Antibody Fv variants against a Phytophthora parasitica Myb-like domain-containing protein

Target, the Myb-like domain-containing protein of Phytophthora parasitica: MASPPSTRATRGRGRPRNQDVDAVAASWNDEDVRVLFELRYKTMATRFEGAKTSKQVNEAWSLVASQLCVNRVKVFTTTQCRAKMG

Starting Fv, with heavy (H:) and light (L:) chains each numbered sequentially: VH: QVQLQQSGPRLVRPSQTLSLTCAISGDSASITSSIWSWIRQSPSRGLEWLGRTHFYFYWLNDYAVSVKSRITVNPDTSRNQFTLQLNSVTPEDTALYYCARILKGPDILYVAFDYWGQGTLVTVSS VL: QSALTQPASVSGSPGQSITISCTGTSSDIGGYDFVSWYQQHPDKAPKVLLYEVSKRASGVSSRFSGSKSGNTASLTISGLQAEDQADYHCSSLTTDGHLVFGGGTKLTVL

Predicted starting complex, target first:
């Protein structure tokens, strides 16, 4: 009945209550950090190694953030993911 | 369509381990393609999410704080099922237990329980 | 003791509209837009009605709508019908990646 195909409008994260996503501080636990590192240095390693432009680097980080959100069932922005690695 | 069929004992003594199984069947019903949770329901506490397992390179688990020290959720890919183990039960663990699914994709997260098992009433008493 | 607060019961007459509230905190309802609603008839498993605050699950009547303001989400059922008599549960993703439910609301159609 409530099948997944009919709900495809969801893109992996919701919008925070206000428009300022950075006002909601990231809540990182050990597993979140471990998956972030796995995404950055293993899953997406080739994508980062092959990135020749800042656009390609930004796209790689956007994919890391998107996959992290889906796999941890939490919201992390691209900015938060990059900051955590920095 | 996905179907979740639950099984397991309905009476458990205090201090023992509650074990339930949720078997997954139906079209596109791979255990590795979704997020699988256990939820229980009691008159005093209503619905209560207990924890989940899902696959991302390996099996990842997250558990509610209230049960984290006692709970394990285990996938079994060969039987396309997953289990709940809740250790050291007390009468407060008496409840109707459900397994349920959250669908995920590479860049799509559907944060809702779209399929539920039939429910298993587990009584914890001497 | 549920993490989200719902009224224990609400009632309405056929054809009327009713609203069920679900109040939490900035760490759940106020933190994200991942609020979902479930209908549960006696002796049945819950059935999803809405997700992401206001989006209807497949096959759910447009009589069911949802909204959120601050830390409070609302389910509105318009054109009440006898078959709407059931328990209604809200749920929210928390900012630490867990899920919480309201205590449930029994809707009586008079």
């Amino acid at each position: 009945m409530a099948s997944p195909p009919s709900t495809r409008a969801t893109r992996g994260r919701g919008r925070p209550r206000n428009q300022d996503v950075d006002a909601v501080a990231a809540s990182w636990n050990d597993e979140d950090v471990r998956v972030l590192f796995e995404l950055r240095y293993k899953t997406m390693a080739t994508r980062f190694e092959g990135a020749k432009t800042s656009k390609q680097v930004n796209e790689a980080w956007s994919l890391v953030a998107s996959q992290l959100c889906v796999n941890r069932v939490k919201v992390f922005t691209t900015t938060q993911c990059r900051a955590k690695m920095g | 369509q996905v179907q979740l069929q639950q099984s397991g004992p309905r009476l458990v003594r205090p201090s023992q381990t509650l074990s339930l199984t949720c078997a997954i069947s139906g079209d596109s019903a791979s255990i590795t393609s979704s997020i699988w949770s256990w939820i229980r329901q009691s008159p005093s506490r209503g619905l209560e999410w207990l924890g989940r397992t899902h696959f991302y390179f390996y099996w990842l688990n997250d558990y509610a704080v209230s049960v984290k020290s006692r709970i394990t959720v285990n996938p079994d890919t060969s039987r396309n099922q997953f289990t709940l183990q809740l250790n050291s039960v007390t009468p407060e663990d008496t409840a109707l237990y459900y397994c349920a699914r959250i669908l995920k994709g590479p860049d799509i997260l559907y944060v809702a329980f779209d399929y539920w098992g039939q429910g298993t009433l587990v009584t914890v008493s001497s | 003791q549920s993490a989200l607060t719902q009224p224990a019961s609400v009632s309405g007459s056929p054809g009327q509209s009713i609203t069920i509230s679900c109040t939490g905190t900035s760490s759940d309802i106020g933190g994200y837009d991942f609020v979902s609603w479930y209908q549960q008839h006696p002796d049945k498993a819950p059935k999803v009605l809405l997700y992401e605050v206001s989006k209807r699950a497949s096959g759910v009547s447009s009589r069911f709508s949802g909204s959120k303001s601050g830390n409070t989400a609302s389910l509105t059922i318009s054109g009440l019908q006898a078959e709407d008599q059931a328990d209604y549960h809200c749920s929210s993703l928390t900012t630490d990646g867990h899920l919480v439910f309201g205590g449930g609301t029994k809707l009586t159609v008079l």

All structures and binding outcomes here were predicted, with no affinity measurements behind them.

The first variant combined L:L93D and L:D96W, and its predicted binding fell far below that of the starting design, which remained the parent. In CDR-L3, L:L93 had rested against target V73, while L:D96 had grazed target S27 and K74. The variant could not be placed reliably on the target. Putting a carboxylate against a valine was a plausible cost, but the bulky tryptophan may also have contributed.

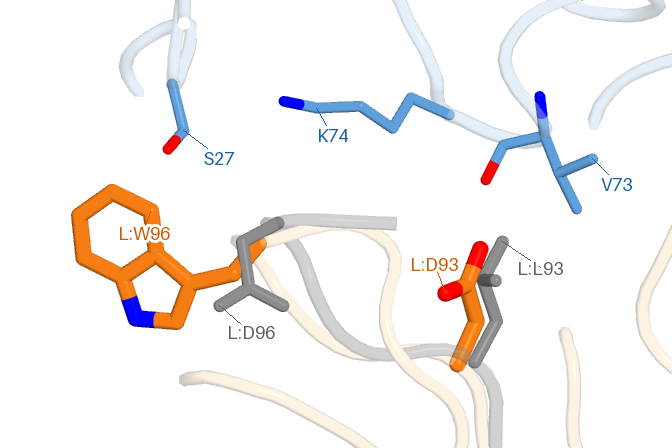
L:L93D and L:D96W near target S27, V73 and K74, with old side chains in gray, new ones in orange and target residues in blue. Only one of the repeated predictions is pictured each time, with dashes for its possible hydrogen bonds; the text goes by what most predictions agree on, which may be fewer bonds.

The L:G97E variant showed much poorer predicted binding and was dropped. This CDR-L3 glycine had made only glancing contact with target V73 and K74, and the glutamate version had no dependable pose. An acidic group may have been hard to accommodate so close to the target loop.

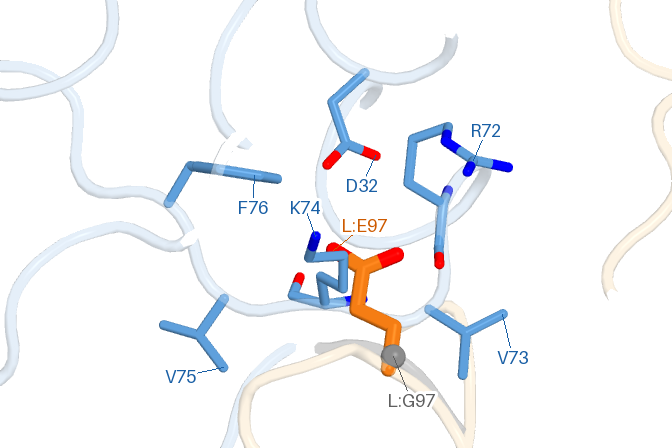
L:G97E among target D32, R72, V73, K74, V75 and F76.

With H:Y58R and L:S58Q, modelled binding was roughly preserved, and the parent was kept. In CDR-H2, H:Y58 had lain against target R34, whereas the arginine formed salt bridges with target E31 and E38 in a shifted pose. The CDR-L2 mutation removed faint contacts with the target's N-terminus. The new salt bridges brought no evident gain, perhaps because pairing charges also costs them some hydration.

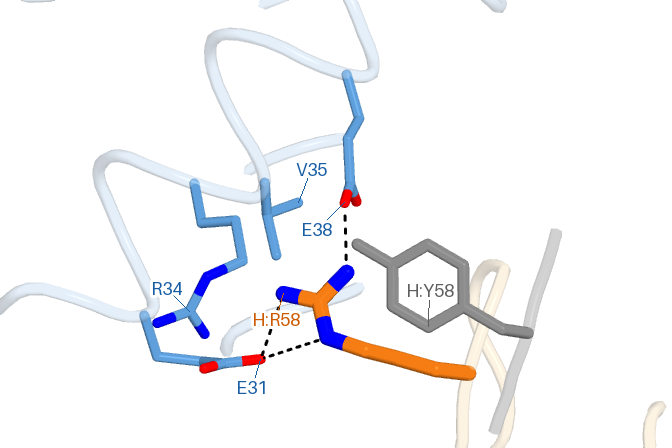
H:Y58R with target E31, R34, V35 and E38.

After H:H54N, computed binding moved sharply upward, and this variant became the parent. The CDR-H2 histidine had both pressed against target N71 and hydrogen-bonded to its backbone. Asparagine kept the bond without the packing, the pose shifted, and H:Y56 gained a hydrogen bond to target T43. The smaller polar side chain probably let the loop settle more comfortably against the target helices.

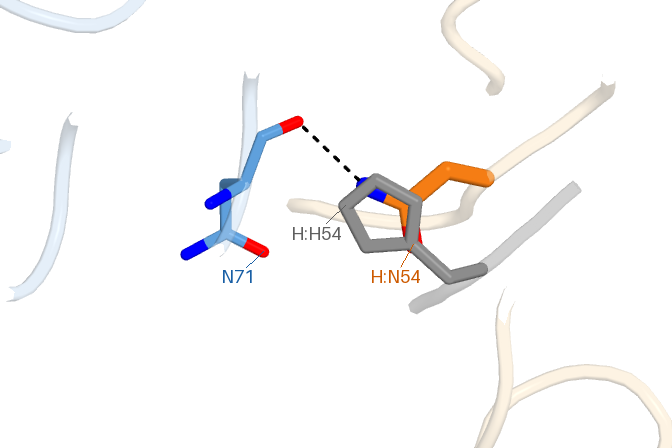
H:H54N beside target N71.

The L:Y51V variant showed essentially unchanged binding in the model and was not carried forward. Neither side chain at this framework position held a lasting contact with the target. As the pose adjusted, H:F57 met target K42, H:V111 met target V73 and L:F34 met target V75, while L:Y32 lost a hydrogen bond to the V75 backbone. These indirect changes may have cancelled out.

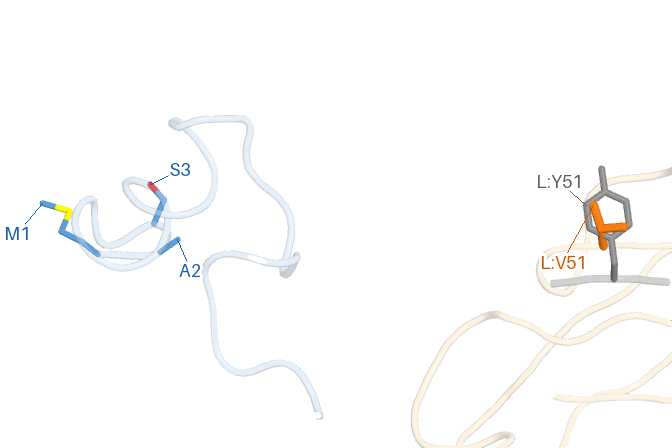
L:Y51V with target M1, A2 and S3.

Mutations H:L103F and L:G97H left predicted binding about level, so the parent stayed. Position H:103 in CDR-H3 had no stable contact before or after. L:H97 lay against target K74 and V75 and bonded to the V75 backbone, but L:Y32 lost its own bond there, and H:Y56 switched its hydrogen bond from target T43 to Q67. The room found for histidine suggested that the earlier glutamate had suffered more from charge than from size.

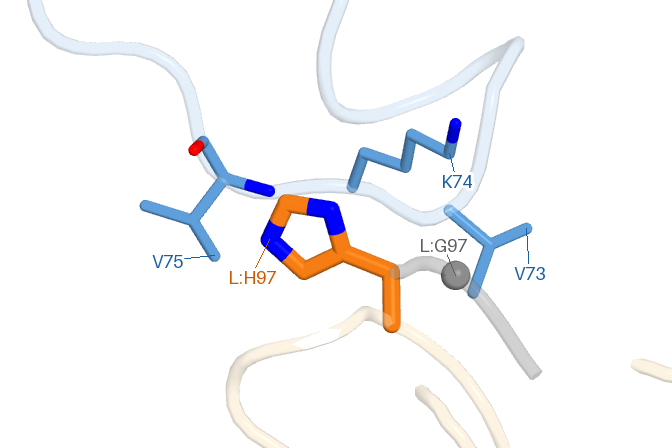
L:G97H with target V73, K74 and V75.

Per the model, H:F57L together with L:Y32F moved binding upward, making this the new parent. Leucine kept the CDR-H2 contact with target E38. In CDR-L1, phenylalanine gave up the tyrosine's hydrogen bond to the target V75 backbone but touched both V24 and V75. H:I35 also came against target V73, and L:F34 against V75. Broader nonpolar coverage of these valines may explain the gain, though neither mutation was tested alone.

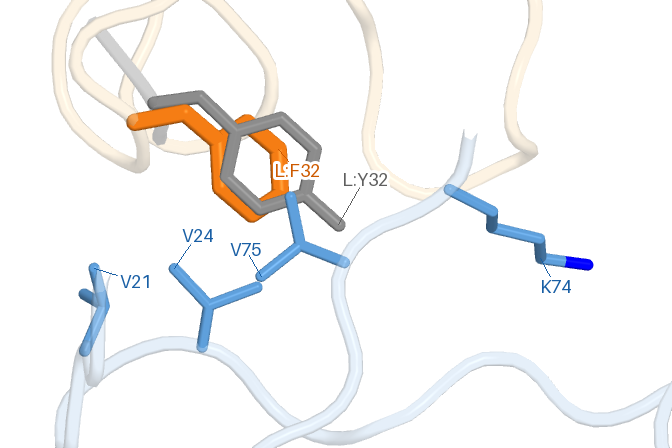
L:Y32F with target V21, V24, K74 and V75.

The variant carrying H:Y56L, H:L57E, L:F32W and L:D33Y showed far poorer computed binding and was set aside. H:Y56 had spanned target V35, L39 and N71 and bonded to T43, whereas leucine reached only N71. H:E57 formed a salt bridge with target K42 but sat close to the like-charged E38. L:W32 lost hold of target V24 and V75, and position L:33 stayed disengaged. Lost hydrophobic contact and charge repulsion were both likely costs, but their shares could not be separated.

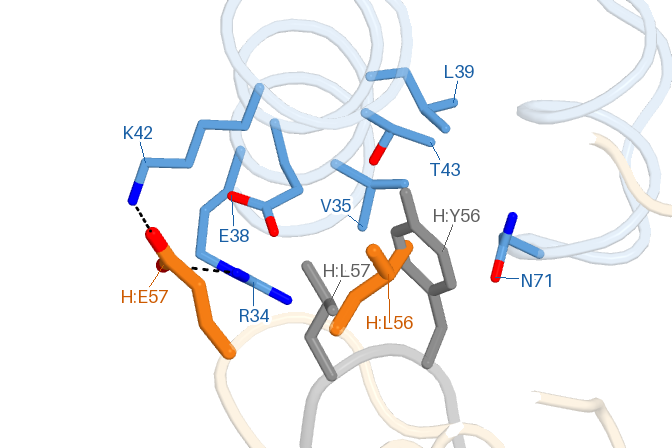
H:Y56L and H:L57E with target R34, V35, E38, L39, K42, T43 and N71.

With H:L60V, expected binding was diminished, and the leucine was retained. This CDR-H2 residue had covered target E31 and V35, while valine touched only E31. The shorter, branched side chain apparently could not reach the nonpolar surface that V35 offered on the helix.

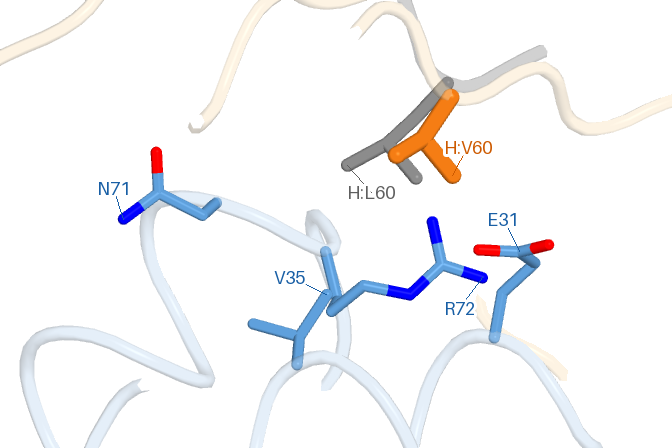
H:L60V with target E31, V35, N71 and R72.

After H:Y56F, modelled binding moved neither clearly up nor down, and the parent was unchanged. Phenylalanine kept the ring's contacts with target V35, L39 and N71 and lost the hydrogen bond to T43. This implied that the ring did the useful work and that the hydroxyl was dispensable.

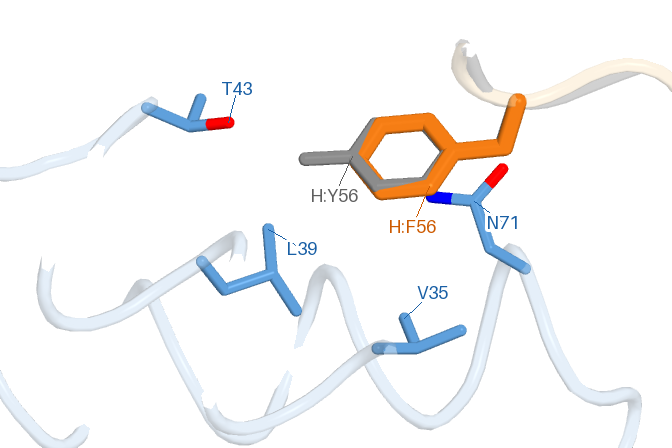
H:Y56F with target V35, L39, T43 and N71.

The H:Y58R variant, this time with no accompanying mutation, showed poorer predicted binding and was not kept. In this parent, the tyrosine had hydrogen-bonded to target E31. Arginine made a salt bridge with E31 but also approached the positive target R72, and the Fv adopted a different pose. Repulsion or the rearrangement may have outweighed the ion pair. In neither background had salt bridges from this position come with a predicted improvement.

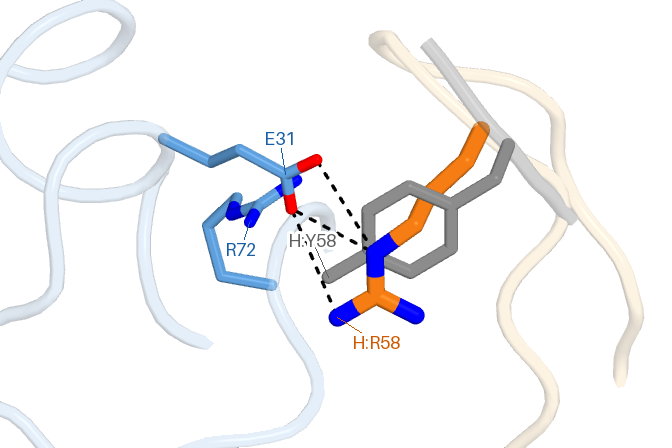
H:Y58R with target E31 and R72.

With H:I35V, computed binding was about preserved, and the parent kept its isoleucine. Both side chains at this CDR-H1 position sat against target V73, and a shift in pose brought L:F34 onto target P16. Either branched hydrophobic residue seemed sufficient here.

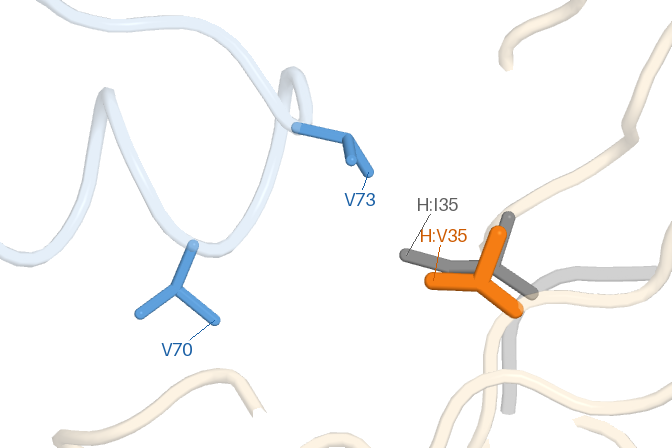
H:I35V with target V70 and V73.

After H:F55T, H:I108Y, L:D33Y and L:D96W, predicted binding moved steeply downward, and the parent stood. H:F55 and H:I108 had only brushed target N71 and V70, respectively, L:D33 had no regular partner, and L:D96 had hydrogen-bonded to target S27. No trustworthy pose emerged, so contacts could not identify the cause. L:D96W and L:D33Y had each appeared in another large predicted loss, but neither was tested alone.

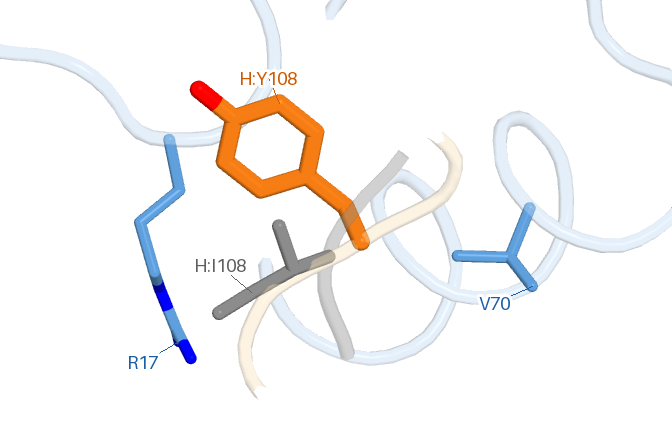
H:I108Y with target R17 and V70.

The variant combining H:Y56F, L:G31A, L:F32Y and L:E52R showed better modelled binding and became the parent. H:F56 held target V35, L39 and N71 without the T43 bond. L:A31 skimmed target V24 as glycine had, and the restored L:Y32 covered target V24 and V75. Position L:52 in CDR-L2 made no persistent contact with either charge, and L:T95 drew away from target V24. These contacts did not explain the gain. Since H:Y56F alone had been neutral, the light-chain mutations or the combination probably mattered.

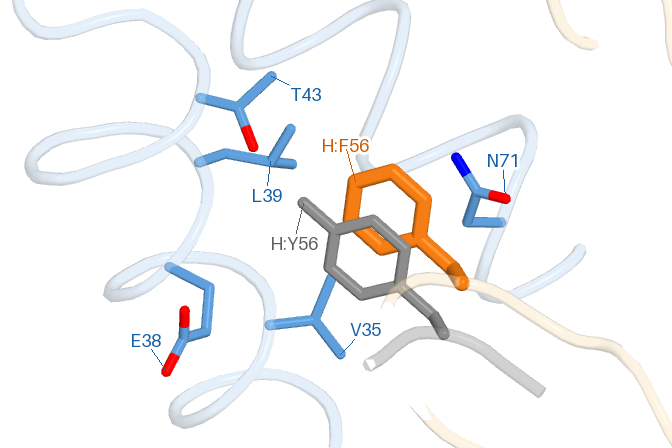
H:Y56F with target V35, E38, L39, T43 and N71.

With H:F56Q and H:I108L, predicted binding was diminished, and neither mutation was kept. Glutamine left target V35 and L39 and lay against V70 and N71, while H:L108 in CDR-H3 reached target C69 and V73. Neighbouring CDR-H2 residues gained contacts, but H:K104 lost its hydrogen bond to target N71. As with H:Y56L, removing the ring from the hydrophobic patch was a likely cost, although other mutations were present in both cases.

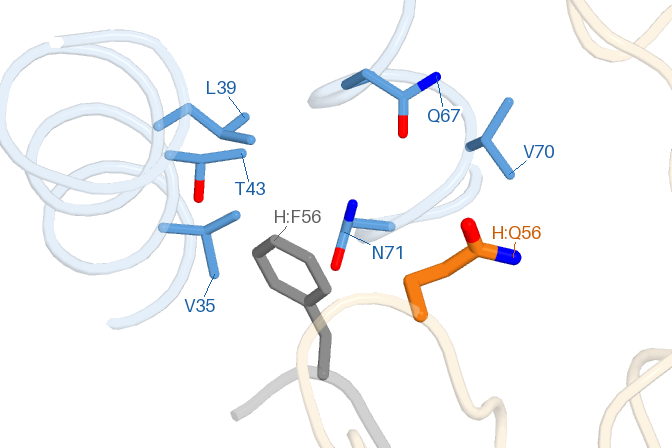
H:F56Q with target V35, L39, T43, Q67, V70 and N71.

The best design overall differed from the start by H:H54N, H:Y56F, H:F57L, L:G31A and L:E52R. It was predicted to bind far better than the starting Fv, and its interface was modelled with confidence.

Final sequence: VH: QVQLQQSGPRLVRPSQTLSLTCAISGDSASITSSIWSWIRQSPSRGLEWLGRTNFFLYWLNDYAVSVKSRITVNPDTSRNQFTLQLNSVTPEDTALYYCARILKGPDILYVAFDYWGQGTLVTVSS VL: QSALTQPASVSGSPGQSITISCTGTSSDIGAYDFVSWYQQHPDKAPKVLLYRVSKRASGVSSRFSGSKSGNTASLTISGLQAEDQADYHCSSLTTDGHLVFGGGTKLTVL

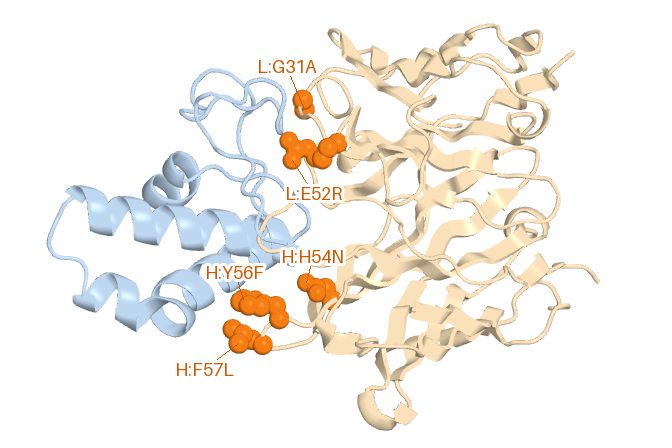
The whole final complex, with the target in pale blue, the Fv in pale orange and side chains that differ from the start as orange spheres.

On the target's helices, the predictions favored a CDR-H2 with a compact hydrogen-bonding asparagine at H:54 for the target N71 backbone, and an aromatic ring, phenylalanine or tyrosine, at H:56 over target V35, L39 and N71. They preferred leucine to valine at H:60 for reaching target V35, and retained tyrosine at H:58 beside target E31 and R34, with leucine at H:57 against target E38. Polar contacts that were never varied completed this region: H:R52 to the target R72 backbone, H:D62 to its side chain, H:K104 to target N71, and the H:P106 backbone to target Q67.

On the target's loops, the predictions favored hydrophobic cover for the valines, with aliphatic H:I35 and L:L93 on target V73, aromatic L:Y32 on target V24 and V75, and L:F34 on V75. Single mutations argued against glutamate at L:97, arginine at H:58 and shortening H:60 to valine. Less certainly, because they came only in combinations, the predictions also disfavored acidic residues at L:93 or H:57, tryptophan at L:32 or L:96, tyrosine at L:33, and loss of the ring at H:56.